Teaching a small protein to hold a metallopeptidase, one round at a time

The target is a metallopeptidase from Planctomycetota, a member of a broad class of enzymes that use a metal ion to cut peptide bonds. The sequence used here may be just one domain of it.

Target sequence: MRNITTAQPALDLLDTKLAEVIRLTPEHAHQNLRRVVIWVEHNAPEHPCACYHPGRQWLIENGFNPDKEKGIEIANPKNFVEWTERDQPLMVLHELAHAYHDLVLGYDHALVASCYEQAKKSGKYDEVMHVSGKPRKHYALSNDREYFAELTESYFGKNDFEPFTRGELRVFDPAGFAMIEKLWLRPPNDE

The binder is a 91-residue minibinder: two strands joined to a long helical segment.

Starting binder sequence: VFFYFDDDGPGFVHTIALNSGGVFWLVILTQGNRPFDDEEREVLREIKAVVEELSRLASDDDDDDDEEEEELEEELRRLIRELRRLVRRRQ

Backbone model:
């Protein structure tokens, strides 16, 4: 019997996007990525789209279920489908990159933080081309966690901001490129 | 491959062990923000453990342990039904 929830289009898209993440990312990472629980809200809620929940404090303070901690939430399944198809095709990878950063590397990872600060100080991300055709401030400047997630998108797929691709990232931000390769392509605990 | 359970009532929890890209993911379809109680959390922990074991068996592509996989899948179905029962009990 078919699932009769209103979230079925989002579940179908999620299936496709998770397969894409597995295809794009190195095999050693898959065990850590698959352990991230993915929460899908049944209805069309107040929240814009999708997010990763690194801690329970924000969830409690805002009246959400704290058991979503360390999980990804697709809070608005309608927007998830629409925005992914429109201009954010790597949204699932973006949220899983947050999880990888938090759970595998640690959000306080010094190399990520130092590459972010260099990138911010350089000014090169302050005005870059966006897929809309207009220059914008790159979302990677929001904080080092968004920097890591945005560069992950550029490295493995095609981002909605310049640098769009791996080749462009390599030239645009060589330190960030090297950081992504070190932290994603090498197993984190070679003991 | 999706695992579906027909239980759409308001405030429900619907748990799916999704095989996507040859990897098992745990997907929880929910409506609402009610925290799980201790009993529900324990069942969810057990679900995670079974999914972990299924994932190990799947990565071993050359296994002759069809019986072990079948047992784990049956256990997973029981645990998913148990979680749904516990959630509905508190409705």
């Amino acid at each position: 019997m078919r699932n009769i929830t209103t979230a079925q289009p989002a579940l179908d898209l999620l299936d496709t996007k998770l397969a894409e993440v597995i295809r794009l990312t190195p095999e050693h990472a898959h065990q850590n990525l698959r352990r991230v629980v993915i929460w899908v809200e049944h209805n069309a809620p107040e929240h814009p789209c999708a997010c990763y929940h690194p801690g329970r404090q924000w969830l409690i303070e805002n009246g959400f279920n704290p058991d979503k901690e360390k999980g990804i939430e697709i809070a608005n399944p309608k927007n998830f489908v629409e925005w992914t198809e429109r201009d954010q095709p790597l949204m699932v990878l973006h949220e899983l990159a947050h999880a990888y950063h938090d759970l595998v590397l640690g959000y306080d990872h010094a190399l990520v933080a130092s590459c972010y600060e260099q990138a911010k100080k350089s000014g090169k991300y302050d005005e870059v081309m966006h897929v809309s055709g207009k220059p914008r401030k790159h979302y990677a400047l929001s904080n080092d966690r968004e920097y890591f997630a945005e560069l992950t998108e550029s490295y493995f797929g095609k981002n909605d901001f310049e640098p769009f691709t791996r080749g462009e990232l390599r030239v645009f931000d060589p330190a960030g490129f090297a950081m992504i390769e070190k932290l994603w392509l090498r197993p984190p605990n070679d003991e | 491959v999706f695992f579906y359970f027909d239980d759409d009532g308001p405030g429900f929890v619907h748990t799916i062990a999704l095989n996507s890209g040859g990897v098992f993911w745990l997907v929880i379809l929910t409506q609402g923000n009610r925290p799980f109680d201790d009993e529900e959390r324990e069942v969810l922990r057990e679900i995670k453990a079974v999914v972990e074991e299924l994932s190990r068996l799947a990565s071993d592509d050359d296994d002759d342990d069809d019986e072990e996989e079948e047992e784990l899948e049956e256990e997973l179905r029981r645990l998913i039904r148990e979680l749904r029962r516990l959630v509905r009990r508190r409705q």

The site on the target has three parts. One is a mostly greasy helix face (A7, L11, L14, L18, I22) with D15 along it. Next come three residues, L33, R34 and R35, leading into an exposed strand, I38 to E41. Last is a loop around F64 to K68. In the starting model, the binder's second strand, residues 23 to 31, pairs with the target's strand, W25 reaches into the greasy patch, and E52 on the binder's helix faces R34 and R35.

Each round mutates the reference, meaning the best design so far, and a mutated design becomes the new reference only if it is predicted to bind better. Structures and binding changes alike are computed, not measured.

Does mutating F to H at position 12 and K to W at position 48 reduce the binder's affinity for the target? Yes, affinity is predicted to decrease, so the starting design remains the reference. Position 12, on the first strand, has no steady contact with the target before or after. On the helix, K48 only grazes the target's V37, while W48 lies against R35. One possible reason is that a bulky, uncharged ring is a poor partner for an arginine-rich edge, but the two mutations aren't separated.

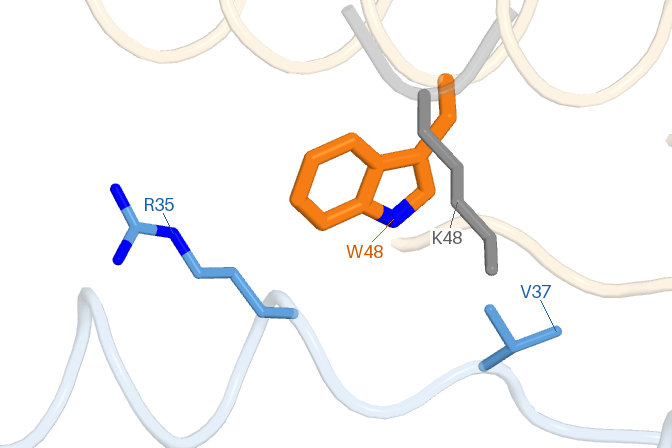
Old side chain in gray, new one in orange and target residues in blue: K to W at position 48, near the target's R35 and V37. In every panel, a dashed line is a polar contact in that particular model; the text goes by what most predictions agree on, which may be fewer bonds.

Is the trio of I to L at position 16, F to Y at position 24 and I to P at position 28 likely to strengthen binding? No, the prediction is that it weakens it, and the reference stays. I28 sits mid-strand, pairing through its backbone with the target's I38 and V40. P28 keeps only the V40 pairing, probably because proline has no backbone N-H to offer. L16 also loses I16's contact with the target's L11, while position 24 still just brushes R34.

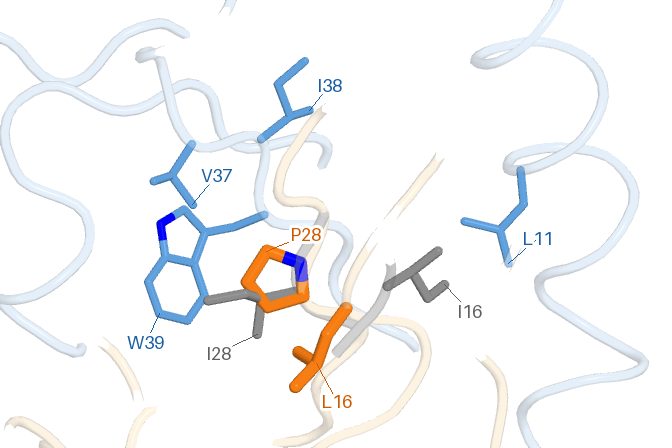
I to P at position 28 and I to L at position 16, with the target's L11, V37, I38 and W39.

Does changing I to M at position 16 and N to Q at position 33 weaken or strengthen binding to the target? Neither; predicted affinity holds steady, and the reference is kept. M16 still touches the target's L11. In the loop after the second strand, N33 rests on F64; Q33 does too, and adds a hydrogen bond to E41 and backbone pairing with N65. Both side chains are polar amides, which may be why the swap is tolerated, though the extra bonds bring no predicted gain.

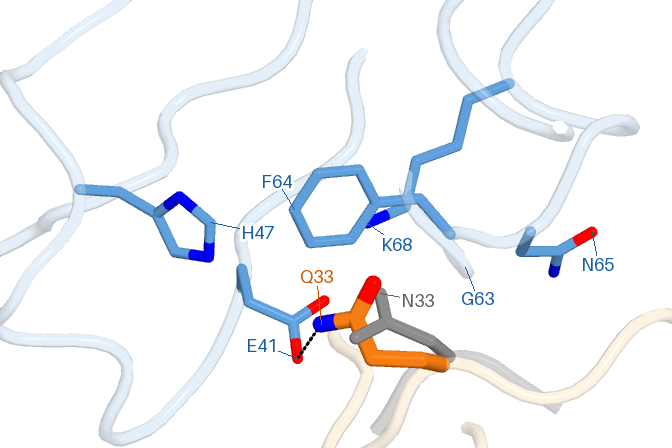
N to Q at position 33, with the target's E41, F64, N65 and K68 among the residues drawn.

Do L to K at position 29, P to H at position 35 and E to L at position 52 together reduce affinity? Yes, the model expects a decrease, and the reference is unchanged. L29, on the second strand, packs against the target's A7, V40 and H42; K29 makes only loose contacts there. L52 still covers R34 and R35 but gives up E52's salt bridges to them. H35 keeps its place on P66. Charge placed in a greasy spot and charge removed from a basic one could both hurt, and this round can't apportion the loss.

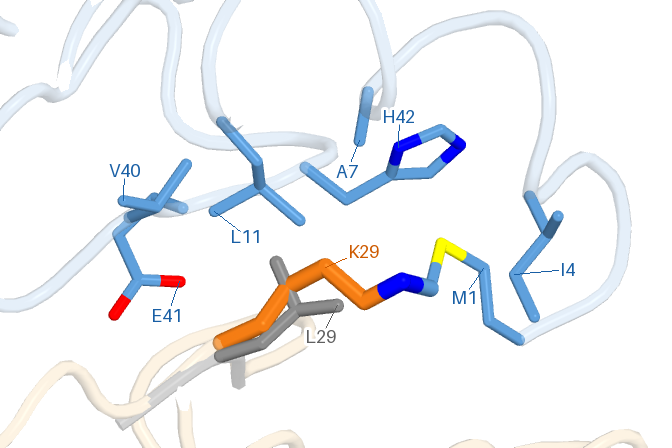
L to K at position 29, with the target's A7, L11, V40 and H42 among the residues drawn.

Is L to N at position 18 with W to Y at position 25 likely to strengthen binding? No, it is predicted to weaken it by a wide margin, so the reference stands. W25 fills the pocket formed by the target's L18, I22, L33, R34 and L96; Y25 reaches all of these but L33. N18 merely grazes D15, where L18 had packed, and the neighboring S20 loses its contacts with D15. The likely theme is lost greasy bulk, from one position or both.

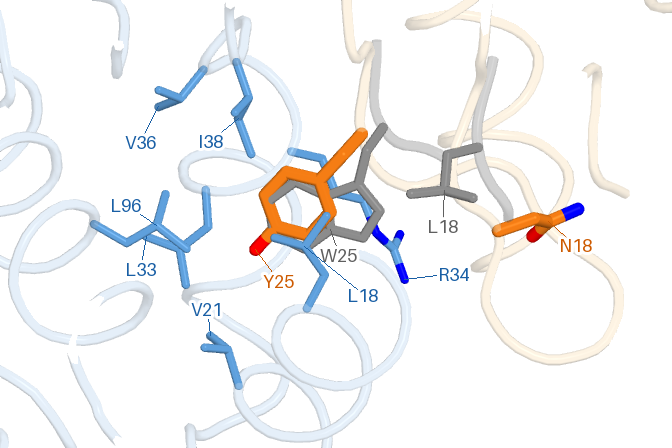
W to Y at position 25 and L to N at position 18, with the target's L18, L33, R34 and L96 among the residues drawn.

Does F to L at position 12 plus E to R at position 52 weaken or strengthen binding? It weakens it, according to the prediction, and the reference carries on. Position 12 again has no steady contact with the target. E52 forms salt bridges with the target's R34 and R35, whereas R52 puts a third positive charge beside them, keeping just a hydrogen bond from its backbone to R34. Repulsion between like charges is the probable reason.

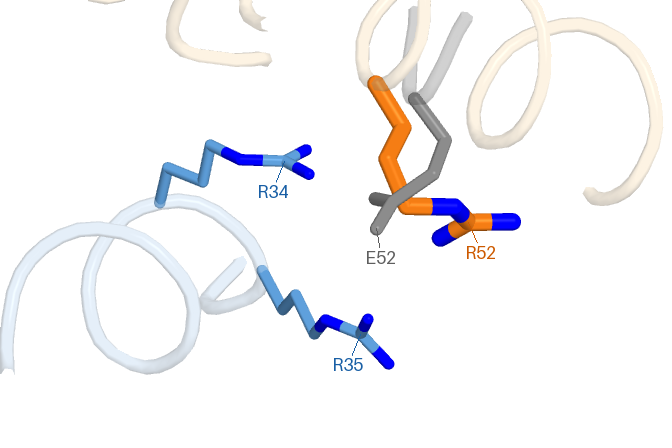
E to R at position 52, with the target's R34 and R35.

Do Y to I at position 4 and I to V at position 16 reduce affinity? No, affinity is predicted to stay about level, and the reference remains. Y4, in the first loop, has a hydrogen bond to the target's Q8, and I16 touches L11; I4 and V16 have no steady contact at all. Both original contacts lie toward the edge of the interface, so they may contribute little.

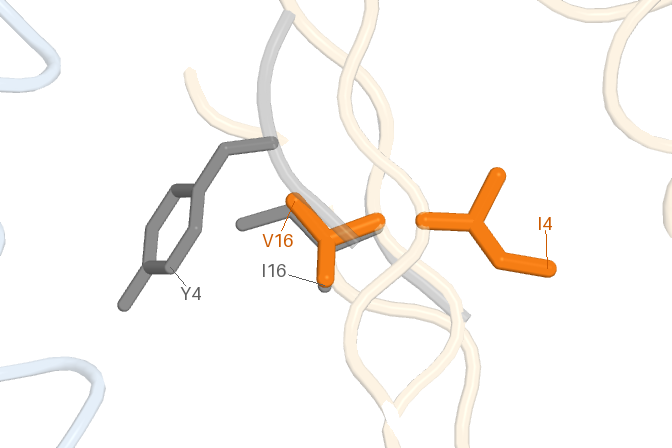
Y to I at position 4 and I to V at position 16, the old binder laid onto the new pose; no target residue is close enough to be drawn.

Are I to V at position 28, I to Q at position 47 and K to R at position 48 likely to strengthen binding as a set? Yes, a gain is predicted, and this triple mutant becomes the new reference. V28 keeps both backbone pairings, with the target's I38 and V40, and still packs on W39, though not on V37. Q47 touches nothing on the target, as I47 did before it. R48 sits firmly on V37, where K48 only grazed it, and its side chain hydrogen-bonds to the backbone of R35. That new bond is a plausible source of the gain, but the set was tested only together.

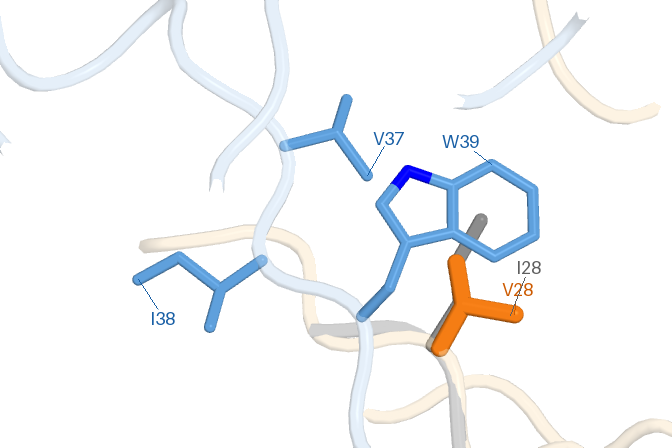
I to V at position 28, with the target's V37, I38 and W39.

Does the combination of L to I at position 26, T to I at position 30 and L to Q at position 44 weaken or strengthen binding? It weakens it, and the predicted loss is large, so the reference holds. Yet I26 and I30 keep their strand pairing and even add contacts, with the target's V37 and W39 respectively, and Q44 still packs on W39. Elsewhere, D8 loses its salt bridge with R2 and L18 its contact with L14. These contacts don't account for so big a drop.

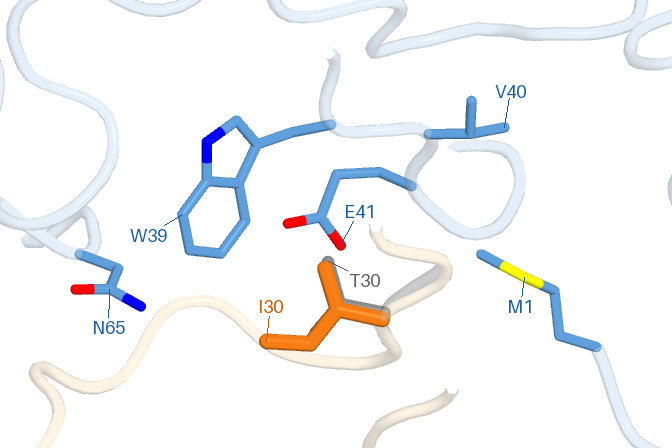
T to I at position 30, with the target's W39, V40, E41 and N65 among the residues drawn.

Do D to W at position 8 and V to N at position 28 reduce the binder's affinity? Yes, and the predicted decrease is large; the reference is kept. D8, in the first loop, has a salt bridge with the target's R2, which W8 gives up to pack on H42. N28 retains V28's backbone pairing and its place against W39. A polar amide in a spot that had held a greasy side chain is one likely cost, but the pair leaves the blame open.

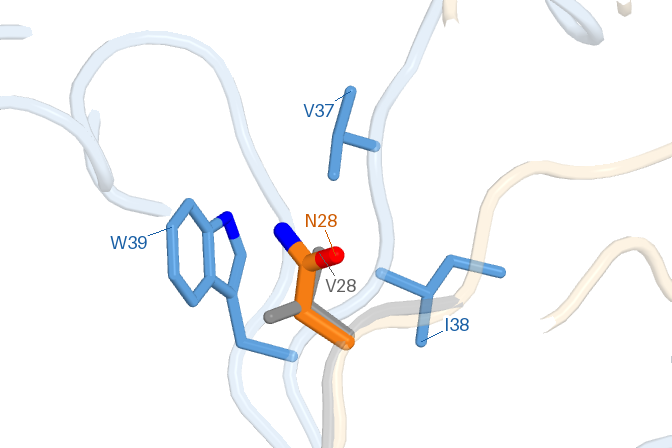
V to N at position 28, with the target's V37, I38 and W39.

Is F to T at position 12 with G to W at position 21 likely to strengthen binding? No, the model has it weakening binding severely, and the reference stays. T12 just grazes the target's H42. G21, in the turn between the two strands, lightly touches A19 and I22, while W21 packs on A19. Nearby, S20 loses its hydrogen bond to the backbone of D15. A large ring where glycine had been probably disturbs the close fit around the turn.

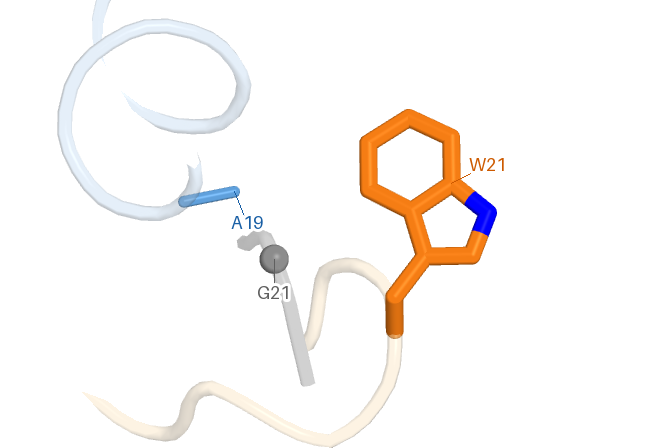
G to W at position 21, the old binder laid onto the new pose, with the target's A19.

Does H to D at position 14, S to A at position 20 and Q to R at position 31 weaken or strengthen binding? Neither; the prediction is steady, and the reference is not replaced. S20 hydrogen-bonds to the target's D15; A20 can't, but still packs on D15, L18 and A19. Position 14 touches nothing either way, and R31 stays against H42 as Q31 did. Perhaps packing matters more than the hydrogen bonds at position 20.

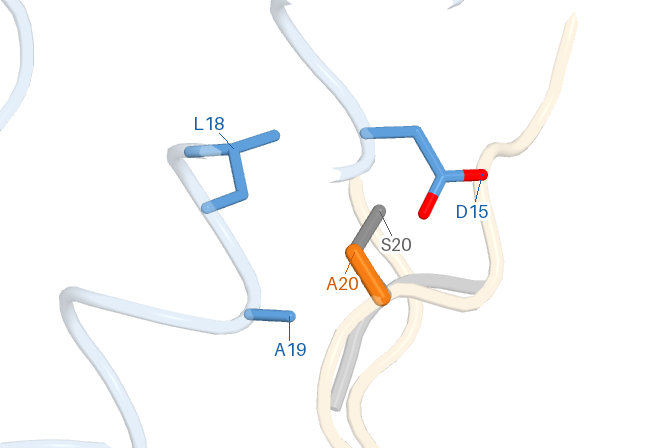
S to A at position 20, with the target's D15, L18 and A19.

Do V to M at position 27, N to L at position 33 and R to Y at position 48 reduce affinity? Yes, a decrease is predicted, and the reference stays in place. M27 has only loose contacts, including one to the target's L14, where V27 had packed. L33 loses N33's hydrogen bonds with N65 and K68, as well as its packing on F64. Y48 rests on R35 but lacks R48's hydrogen bond to that residue's backbone. Lost polar contacts at 33 and 48 are a reasonable suspicion, not a proven cause.

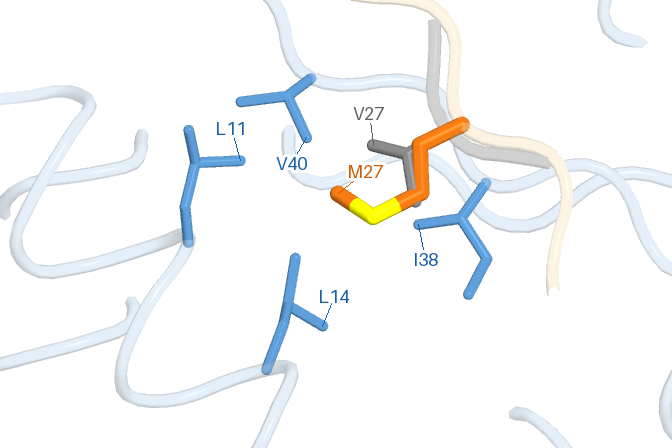
V to M at position 27, with the target's L11, L14, I38 and V40.

Is L to M at position 26 with V to M at position 27 likely to strengthen binding? No, it is probably neutral, and the reference goes on unchanged. M26 keeps the backbone pairing with the target's I38 and adds packing on V37. M27 this time sits well against L11 and L14. Methionine is flexible and greasy, which probably suits this apolar stretch.

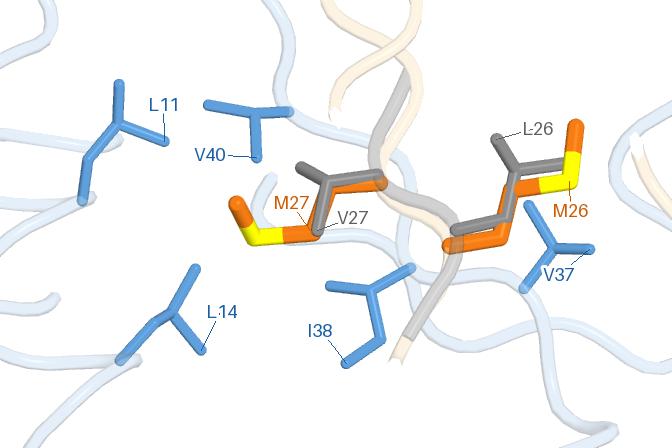
V to M at position 27 and L to M at position 26, with the target's L11, L14, V37, I38 and V40.

Do D to F at position 7, D to Y at position 8 and P to D at position 35 weaken or strengthen binding? Neither, by the prediction, so the reference remains. F7 and Y8 have no steady contact with the target, which means D8's salt bridge with R2 is gone. D35 still packs on P66, as P35 did. The R2 salt bridge may add little, perhaps because it lies at the edge.

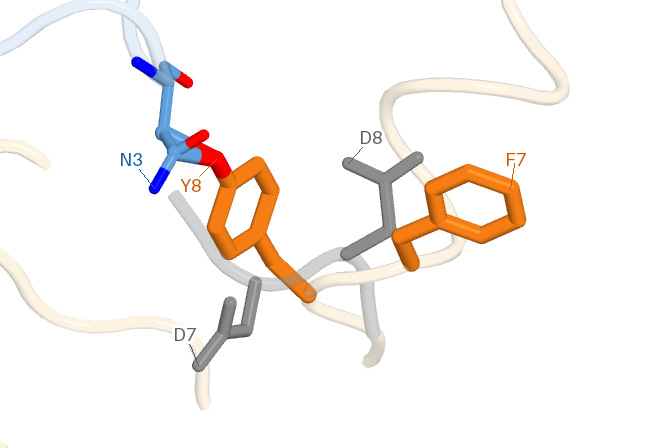
D to F at position 7 and D to Y at position 8, the old binder laid onto the new pose, with the target's N3.

Do F to S at position 12 and Q to H at position 31 reduce affinity? No, affinity is predicted to increase, and this double mutant becomes the reference. S12 touches nothing on the target, and H31 packs on H42 just as Q31 did, so the mutated residues don't explain the gain. Nearby, the side chains of T30 and N33 pick up hydrogen bonds, to E41 and to the backbone of N65, which may help.

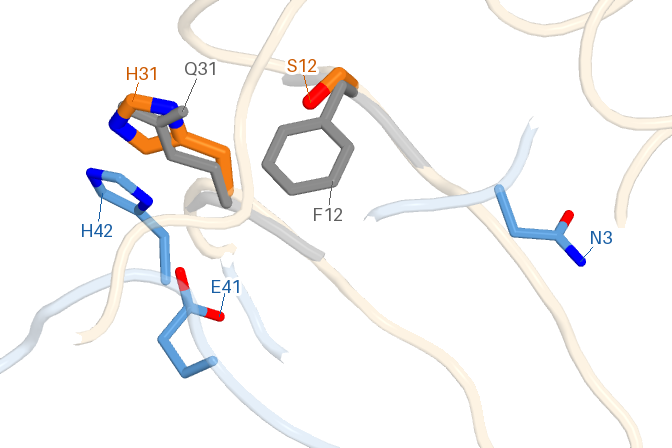
Q to H at position 31 and F to S at position 12, with the target's N3, E41 and H42.

That was the last round, and its double mutant is the best design overall, predicted to bind better than the start. It carries five changes: S12, V28, H31, Q47 and R48.

Final binder sequence: VFFYFDDDGPGSVHTIALNSGGVFWLVVLTHGNRPFDDEEREVLREQRAVVEELSRLASDDDDDDDEEEEELEEELRRLIRELRRLVRRRQ

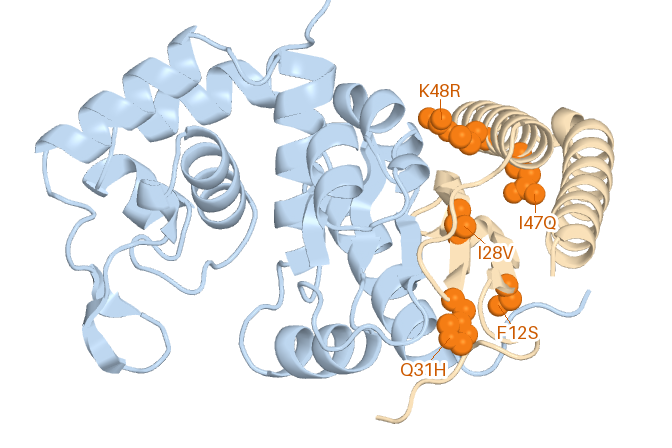
The whole final complex, target in pale blue and binder in pale orange, with the side chains that differ from the start as orange spheres.

So what does this target want from a binder? The predictions favor a greasy strand laid along the target's I38 to E41. Position 28 seems to want a branched apolar side chain such as V; P and N there both came with losses. Positions 26 and 27 accept M, and L29 is best left apolar. W25 and L18 look worth keeping for their bulk against the helix face, though they were only changed together. The turn at G21 seems a poor place for a large ring.

Around the arginines, position 52 favors a negative charge: both L and R came with losses. Position 48 does well with R, while W and Y fared worse in their sets. In the loop, position 33 favors a polar amide that can bond with N65. Positions 4, 8 and 20 look forgiving. Most mutations were tested in company, so these are leanings, and only an experiment can say whether the design binds.